# Tuning a helical minibinder against a bacterial SnoaL-like domain-containing protein

Target sequence: MTIEELAKRVQALEDIEAIKQLKATYSEVCDDNYNPKRMLEIFTEDAVWDGGERFGKHTGHKELKEFFTNVGKGLVFGAHFFLQPRVTLTGPTTAKANWYLWQTSTMANGKGVWICGLEDDEYRKGKDGKWRISHMKLTLFYASSYEDGWHKSKWSGLE

Starting binder, 92 residues: LSEAERKALKAERKRLIAELFKLQDENQALRDRQDELEDRIEALEKSGGPDAAEEIARAMQEYDEAEQEQRELLAEKDAILRRQQEIYAALQ

## The site

The site combined helical residues of the target (Pro36, Lys37, Thr69, Gly72, Lys73), strand residues (Val76, Thr106, Gly110, Lys111) and loop residues (Asp32, Asn33, Asn35, Ala108, Asn109, Glu147). The binder addressed it with two helices. The first ran from the target's Asn109 loop past Lys73 to Asp32 and Lys37, while the second lay along the target's Val76 and its stretch from Ala108 to Lys111.

All structures and outcomes here were computed, and none was measured. A script chose the mutations, and each variant was compared with the parent sequence, meaning the best design up to that point.

## Around the target's Asn109 loop

The first variant changed the binder's Arg13 to Thr and Tyr88 to Met, and it ranked worse. In the parent sequence, Arg13 on the first helix had rested against the target's Asn109, and Tyr88 on the second had covered the target's Gly110 and Lys111. The variant could not be placed reliably on the target, so its contacts were unknown. Threonine has less reach than arginine and methionine lacks a flat ring, but either mutation could have been responsible.

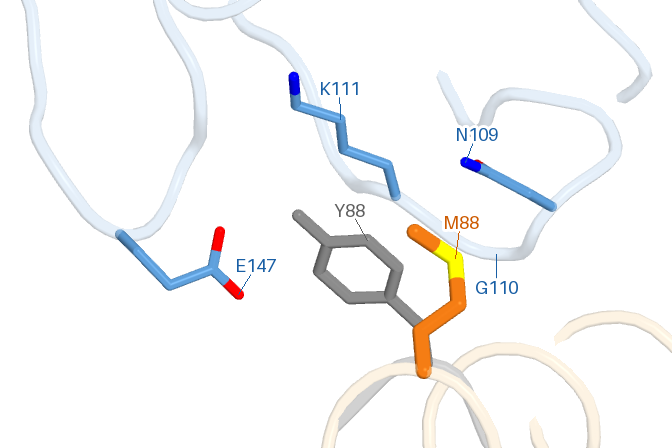
Tyr88 to Met, overlaid on the parent's pose, with the old side chain in gray, the new one in orange and the target's Asn109, Gly110, Lys111 and Glu147 in blue. Dashes in these pictures mark polar contacts in a single prediction; the text follows the consensus of the predictions, so the two can differ.

Changing the binder's Arg31 to Met and Tyr88 to Phe was also predicted to bind worse. Arg31, on the first helix, had formed a salt bridge with the target's Asp32, though it also lay against the like-charged Arg38 of the target. Methionine could offer Asp32 neither a charge nor a good hydrogen bond, and phenylalanine kept the ring at position 88 without its hydroxyl. No dependable binding arrangement emerged, and the two effects could not be separated.

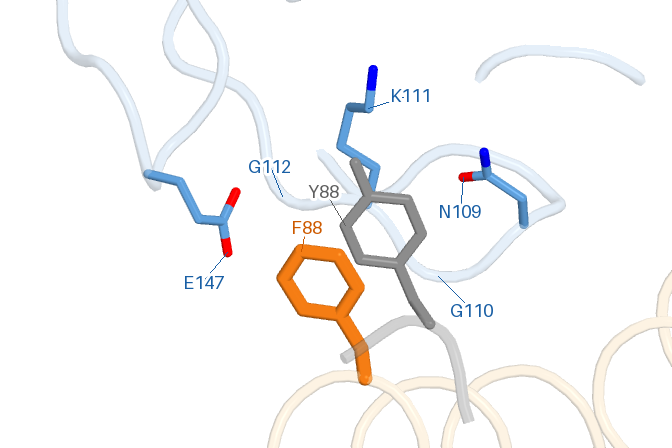
Tyr88 to Phe beside the target's Asn109, Gly110, Lys111, Gly112 and Glu147.

With the binder's Arg13 to Gln as its only mutation, the next variant ranked better and became the parent sequence. Glutamine kept the contact with the target's Asn109 and added a hydrogen bond to that residue's backbone. Exposed loops often leave backbone groups available, and a neutral amide of suitable length probably exploited one here. The gain came even though the binder's Leu81 lost contact with the target's Phe77.

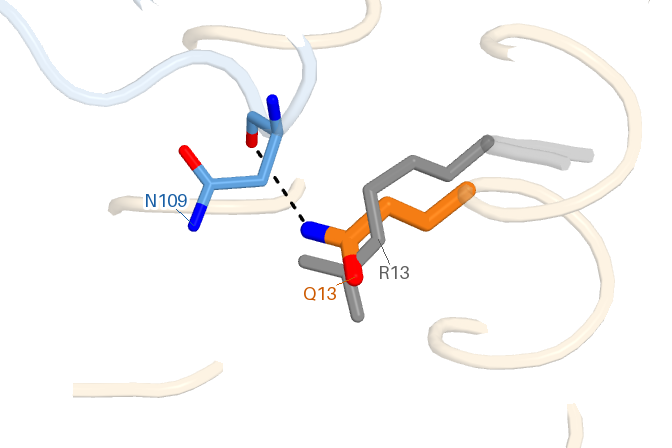
Arg13 to Gln next to the target's Asn109.

## Across the target's Val76 and Lys73

The binder's Leu81 to Val was predicted to bind better and was carried forward. Both side chains sat on the target's Val76 from the second helix, so the local hydrophobic contact was preserved. The differences appeared on the first helix: Asp25 gained a salt bridge to the target's Lys73, and Arg31 gained a hydrogen bond to the backbone of the target's Asp32 and a contact with its Asn35. The binder's Gln24 gave up a hydrogen bond to the target's Asn33. The smaller valine may have let the whole binder settle more favorably.

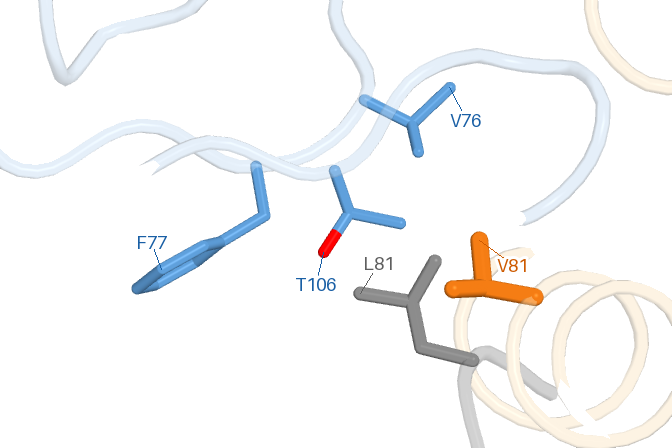
Leu81 to Val with the target's Val76, Phe77 and Thr106.

A variant combining the binder's Asp25 to Arg, Lys77 to Arg, Gln84 to Ile and Tyr88 to Glu ranked far worse. Its position on the target was uncertain, but the parent sequence showed what had been at stake. Asp25 had paired with the target's Lys73, which an arginine would be expected to repel. Lys77, on the second helix, had hydrogen-bonded to the target's Asn33 and leaned on its Val76. Gln84 had bonded to the backbone of the target's Ala108, which an isoleucine side chain cannot do, and glutamate removed the ring over the target's Gly110 and Lys111. Any of these could have contributed.

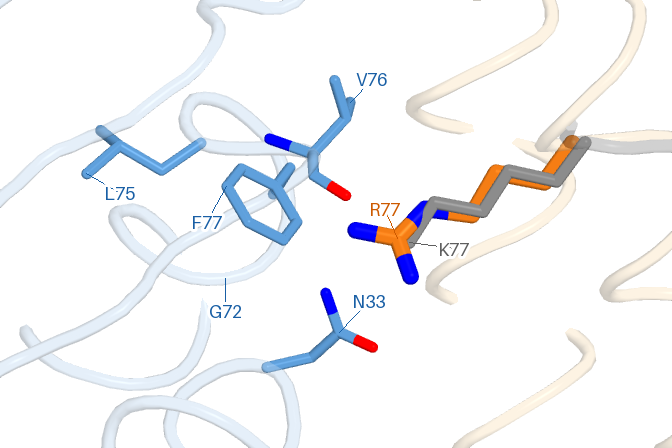
Lys77 to Arg, overlaid on the parent's pose, near the target's Asn33, Gly72, Leu75, Val76 and Phe77.

The binder's Gln13 to Asn, Phe21 to Leu, Gln28 to Glu and Gln85 to Pro together were predicted to bind far worse, again with no trustworthy placement. Asparagine shortened the amide that had reached the backbone of the target's Asn109, and leucine removed the ring lying against the target's Lys73. Gln28 had only grazed the target's Pro36, as Gln85 had its Thr106 and Gly110. Proline, however, lacks the backbone NH that a helix relies on and may have distorted the second helix.

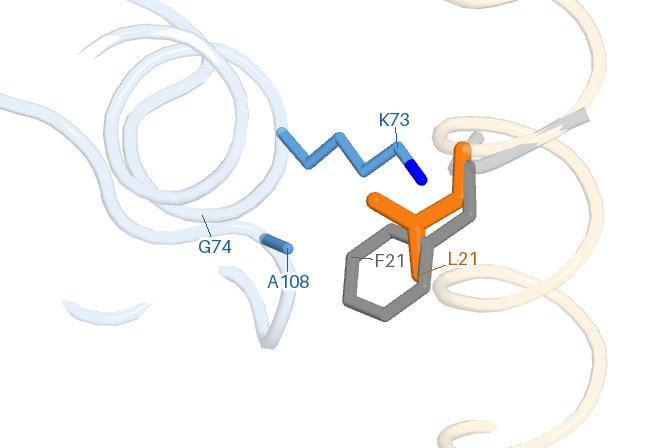
Phe21 to Leu, overlaid on the parent's pose, with the target's Lys73, Gly74 and Ala108.

## The rim at the target's Gly110 and Asp32

On its own, the binder's Gln85 to Val ranked far worse. The glutamine had made only glancing contact with the target's Thr106 and Gly110, yet the variant had no well-defined bound position. The contacts did not explain so large a loss in this parent sequence.

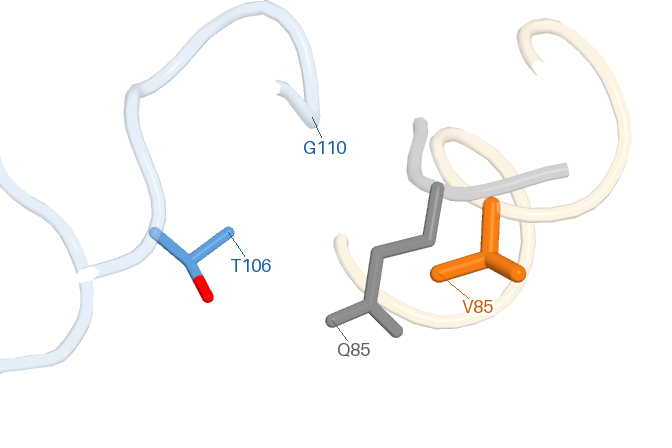
Gln85 to Val, overlaid on the parent's pose, beside the target's Thr106 and Gly110.

Pairing the binder's Gln13 to His with Arg31 to Thr gave a design predicted to bind far worse. Gln13 had bonded to the backbone of the target's Asn109, while Arg31 had engaged both the charge and the backbone of the target's Asp32 and touched its Asn35. Histidine presents its polar atoms in a different geometry, and threonine was probably too short to reach Asp32. Both ends of the first helix's contact surface may have suffered, although no reliable complex was available to show it.

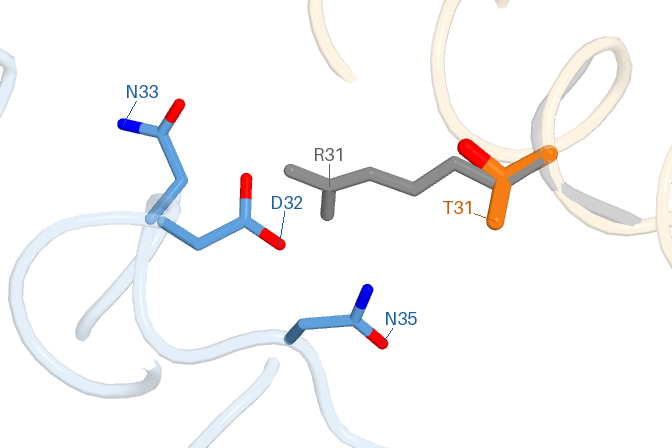
Arg31 to Thr, overlaid on the parent's pose, with the target's Asp32, Asn33 and Asn35.

## The first helix and its neighbors on the target

The binder's Gln24 to Phe ranked better and entered the parent sequence. Gln24 had lain against the target's Asn33 and Lys73, no longer with a hydrogen bond to Asn33. Phenylalanine kept both contacts and extended to the target's Gly72. Glycine leaves the backbone exposed and lysine has a long nonpolar stem, so this patch plausibly suited a broad, flat ring. The binder's Arg31 lost contact with the target's Asn35, and its Asp35 fitted less closely against the target's Lys37, without cancelling the benefit.

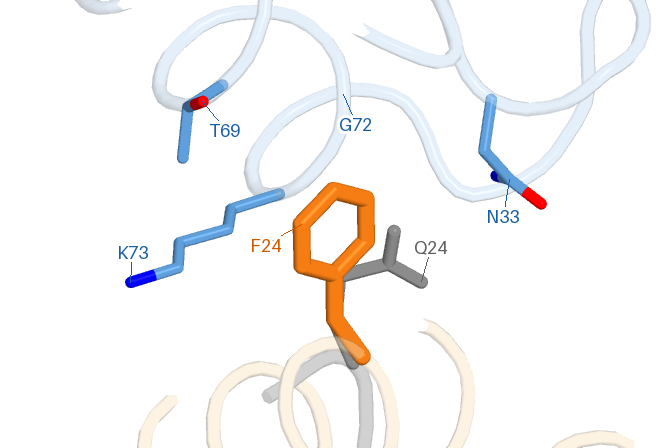
Gln24 to Phe among the target's Asn33, Thr69, Gly72 and Lys73.

The binder's Ile17 to Leu was predicted to bind worse. Isoleucine had touched both Ala108 and Asn109 of the target, whereas leucine reached only Ala108. The binder's Gln13 also lost its close fit against the target's Asn109, and its Leu20 left the target's Val76, while Gln85 gained contact with the target's Gly110. Since leucine and isoleucine are equal in size, the position of the branch seemed to matter against this loop.

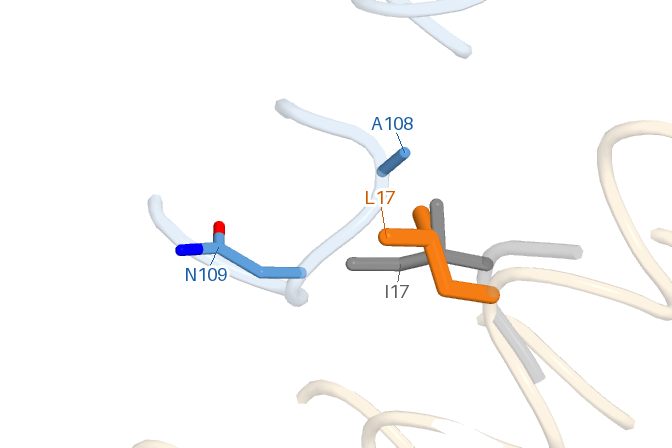
Ile17 to Leu facing the target's Ala108 and Asn109.

A variant carrying the binder's Phe21 to Tyr, Arg31 to Tyr, Gln84 to Asn and Gln85 to Val ranked better, and all four mutations were kept. Tyr21 stayed against the target's Lys73. Tyr31 replaced the salt bridge to the target's Asp32 with a hydrogen bond and touched its Asn35, suggesting that a long, neutral donor could serve there. Asn84 preserved the bond to the backbone of the target's Ala108 and the contact with its Asn109, and Val85 settled onto the target's Gly110. Elsewhere, the binder's Phe24 reached the target's Thr69, while Leu20 lost contact with the target's Val76.

No single mutation could be credited. Notably, Gln85 to Val had ranked far worse alone, so its effect apparently depended on the surrounding sequence.

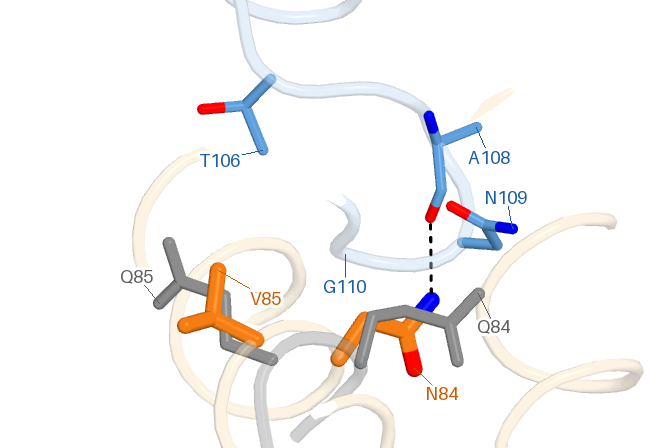
Gln84 to Asn and Gln85 to Val along the target's Thr106, Ala108, Asn109 and Gly110.

## The target's Lys37 and Asn35, and the binder's periphery

The binder's Asp35 to Gly ranked about the same and was not adopted. Aspartate had lain against the target's Lys37 and formed a salt bridge with it, whereas glycine scarcely reached it. An ion pair at the edge of an interface competes with water, which may be why this one proved dispensable.

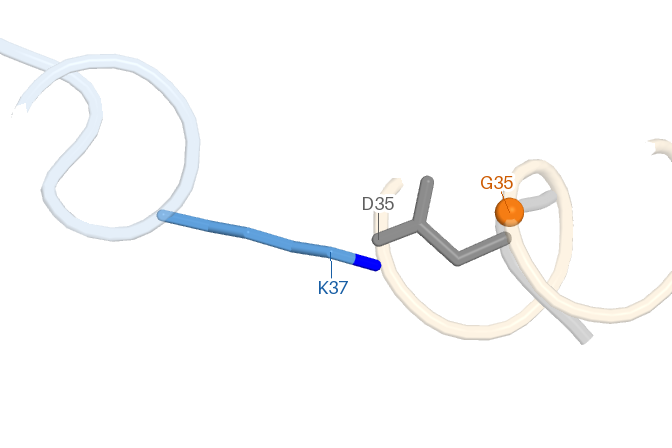
Asp35 to Gly near the target's Lys37.

The binder's Ile80 to Val left predicted binding essentially unchanged, and the parent sequence kept isoleucine. Neither side chain made lasting contact with the target from this spot on the second helix, consistent with a methyl group making little difference.

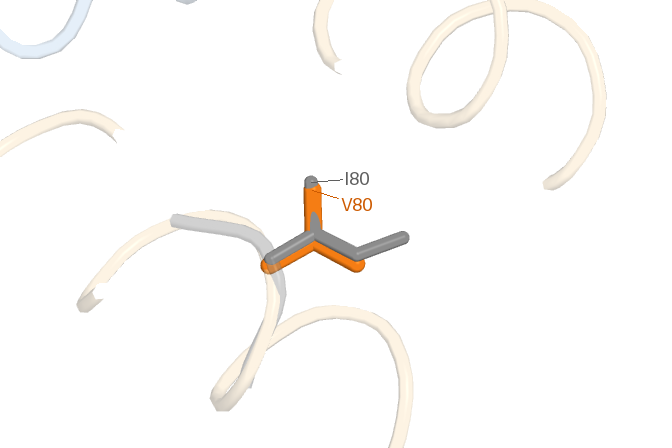
Ile80 to Val, with no target residue near enough to be shown.

Changing the binder's Leu16 to Asn and Gln28 to Met was predicted to bind better, and both were carried forward. Position 16 had no persistent target contact before or after. Gln28 had merely brushed the target's Asn35 and Pro36, while methionine rested firmly on Asn35, a contact that the binder's Tyr31 gave up. The flexible, nonpolar side chain offered the more visible explanation, but an indirect contribution from Asn16 could not be excluded.

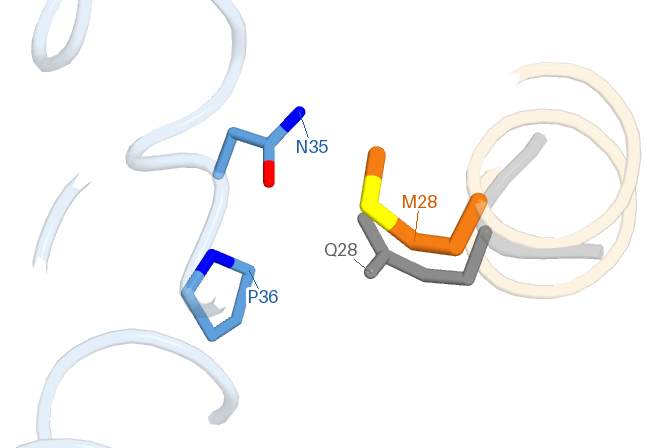
Gln28 to Met beside the target's Asn35 and Pro36.

## The faces of the target's Lys73 and Ala108

The binder's Tyr21 to Leu with Asn84 to Ser ranked far worse. Leucine still touched the target's Lys73, but the neighboring salt bridge from the binder's Asp25 disappeared. Serine kept the bond to the backbone of the target's Ala108 while losing contact with its Asn109. The binder's Met28 also left the target's Asn35, and although Tyr88 gained contact with the target's Asn109, this did not compensate. The smaller side chains may together have loosened the fit.

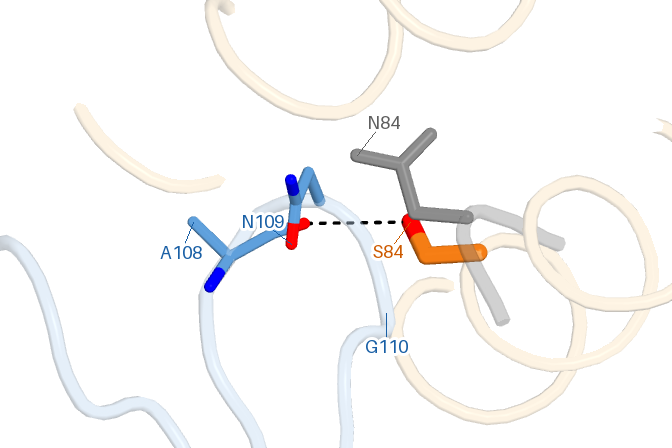
Asn84 to Ser with the target's Ala108, Asn109 and Gly110.

The binder's Tyr21 to Asp with Val85 to Trp was predicted to bind worse. Despite its complementary charge, aspartate hardly reached the target's Lys73, where the ring had fitted closely. Tryptophan, for all its bulk, only skimmed the target's Gly110. New contacts from the binder's Phe24 to the target's Pro36 and from Val81 to the target's Thr106 suggested a shifted fit, though neither mutation was tested alone.

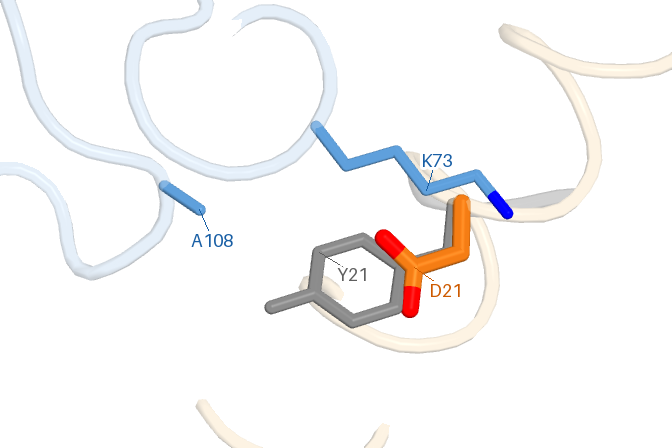
Tyr21 to Asp near the target's Lys73 and Ala108.

## The resulting design

The best design was the variant that introduced Leu16 to Asn and Gln28 to Met. It also carried Arg13 to Gln, Phe21 to Tyr, Gln24 to Phe, Arg31 to Tyr, Leu81 to Val, Gln84 to Asn and Gln85 to Val. It ranked far better than the starting binder, and its interface was predicted with confidence.

Final binder: LSEAERKALKAEQKRNIAELYKLFDENMALYDRQDELEDRIEALEKSGGPDAAEEIARAMQEYDEAEQEQRELLAEKDAIVRRNVEIYAALQ

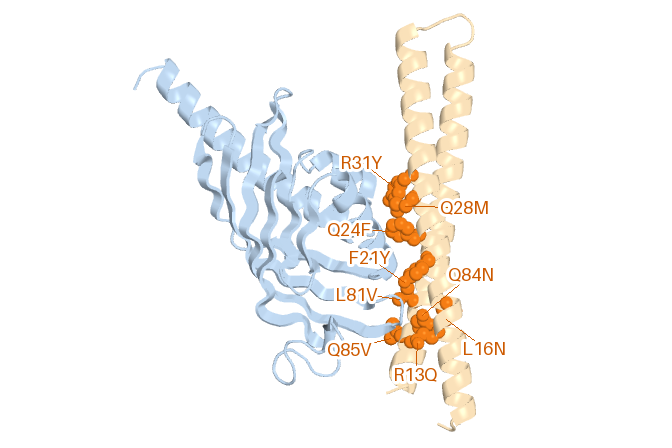
The whole final complex, with the target in pale blue, the binder in pale orange and the side chains that differ from the start as orange spheres.

## What the target wants from a binder

The predictions favored a binder that followed the target's Ala108 to Lys111 stretch closely. Gln13 and an amide at position 84 supplied backbone hydrogen bonds, Ile17 supplied a branched nonpolar surface, and Val85 and Tyr88 covered the target's Gly110. Every replacement of Tyr88 ranked worse, though always alongside other mutations.

In the middle, the predictions favored aromatic rings at binder positions 21 and 24 against the target's Lys73, with Asp25 pairing with its charge. A compact Val81 suited the target's Val76, and the retained Lys77 linked that residue with the target's Asn33. Farther along, the favored designs placed Met28 on the target's Asn35 and a long hydrogen-bond donor at position 31 toward its Asp32. The clearest single-mutation evidence supported Gln13, Ile17, Phe24 and Val81, while binder positions 35 and 80 tolerated the changes tried.

The predictions argued against leucine at binder position 17, and against Val85 without the mutations that accompanied it. Less directly, from combined mutations, they disfavored losing the ring at 21, a positive charge at 25, methionine or threonine at 31, and proline or tryptophan at 85.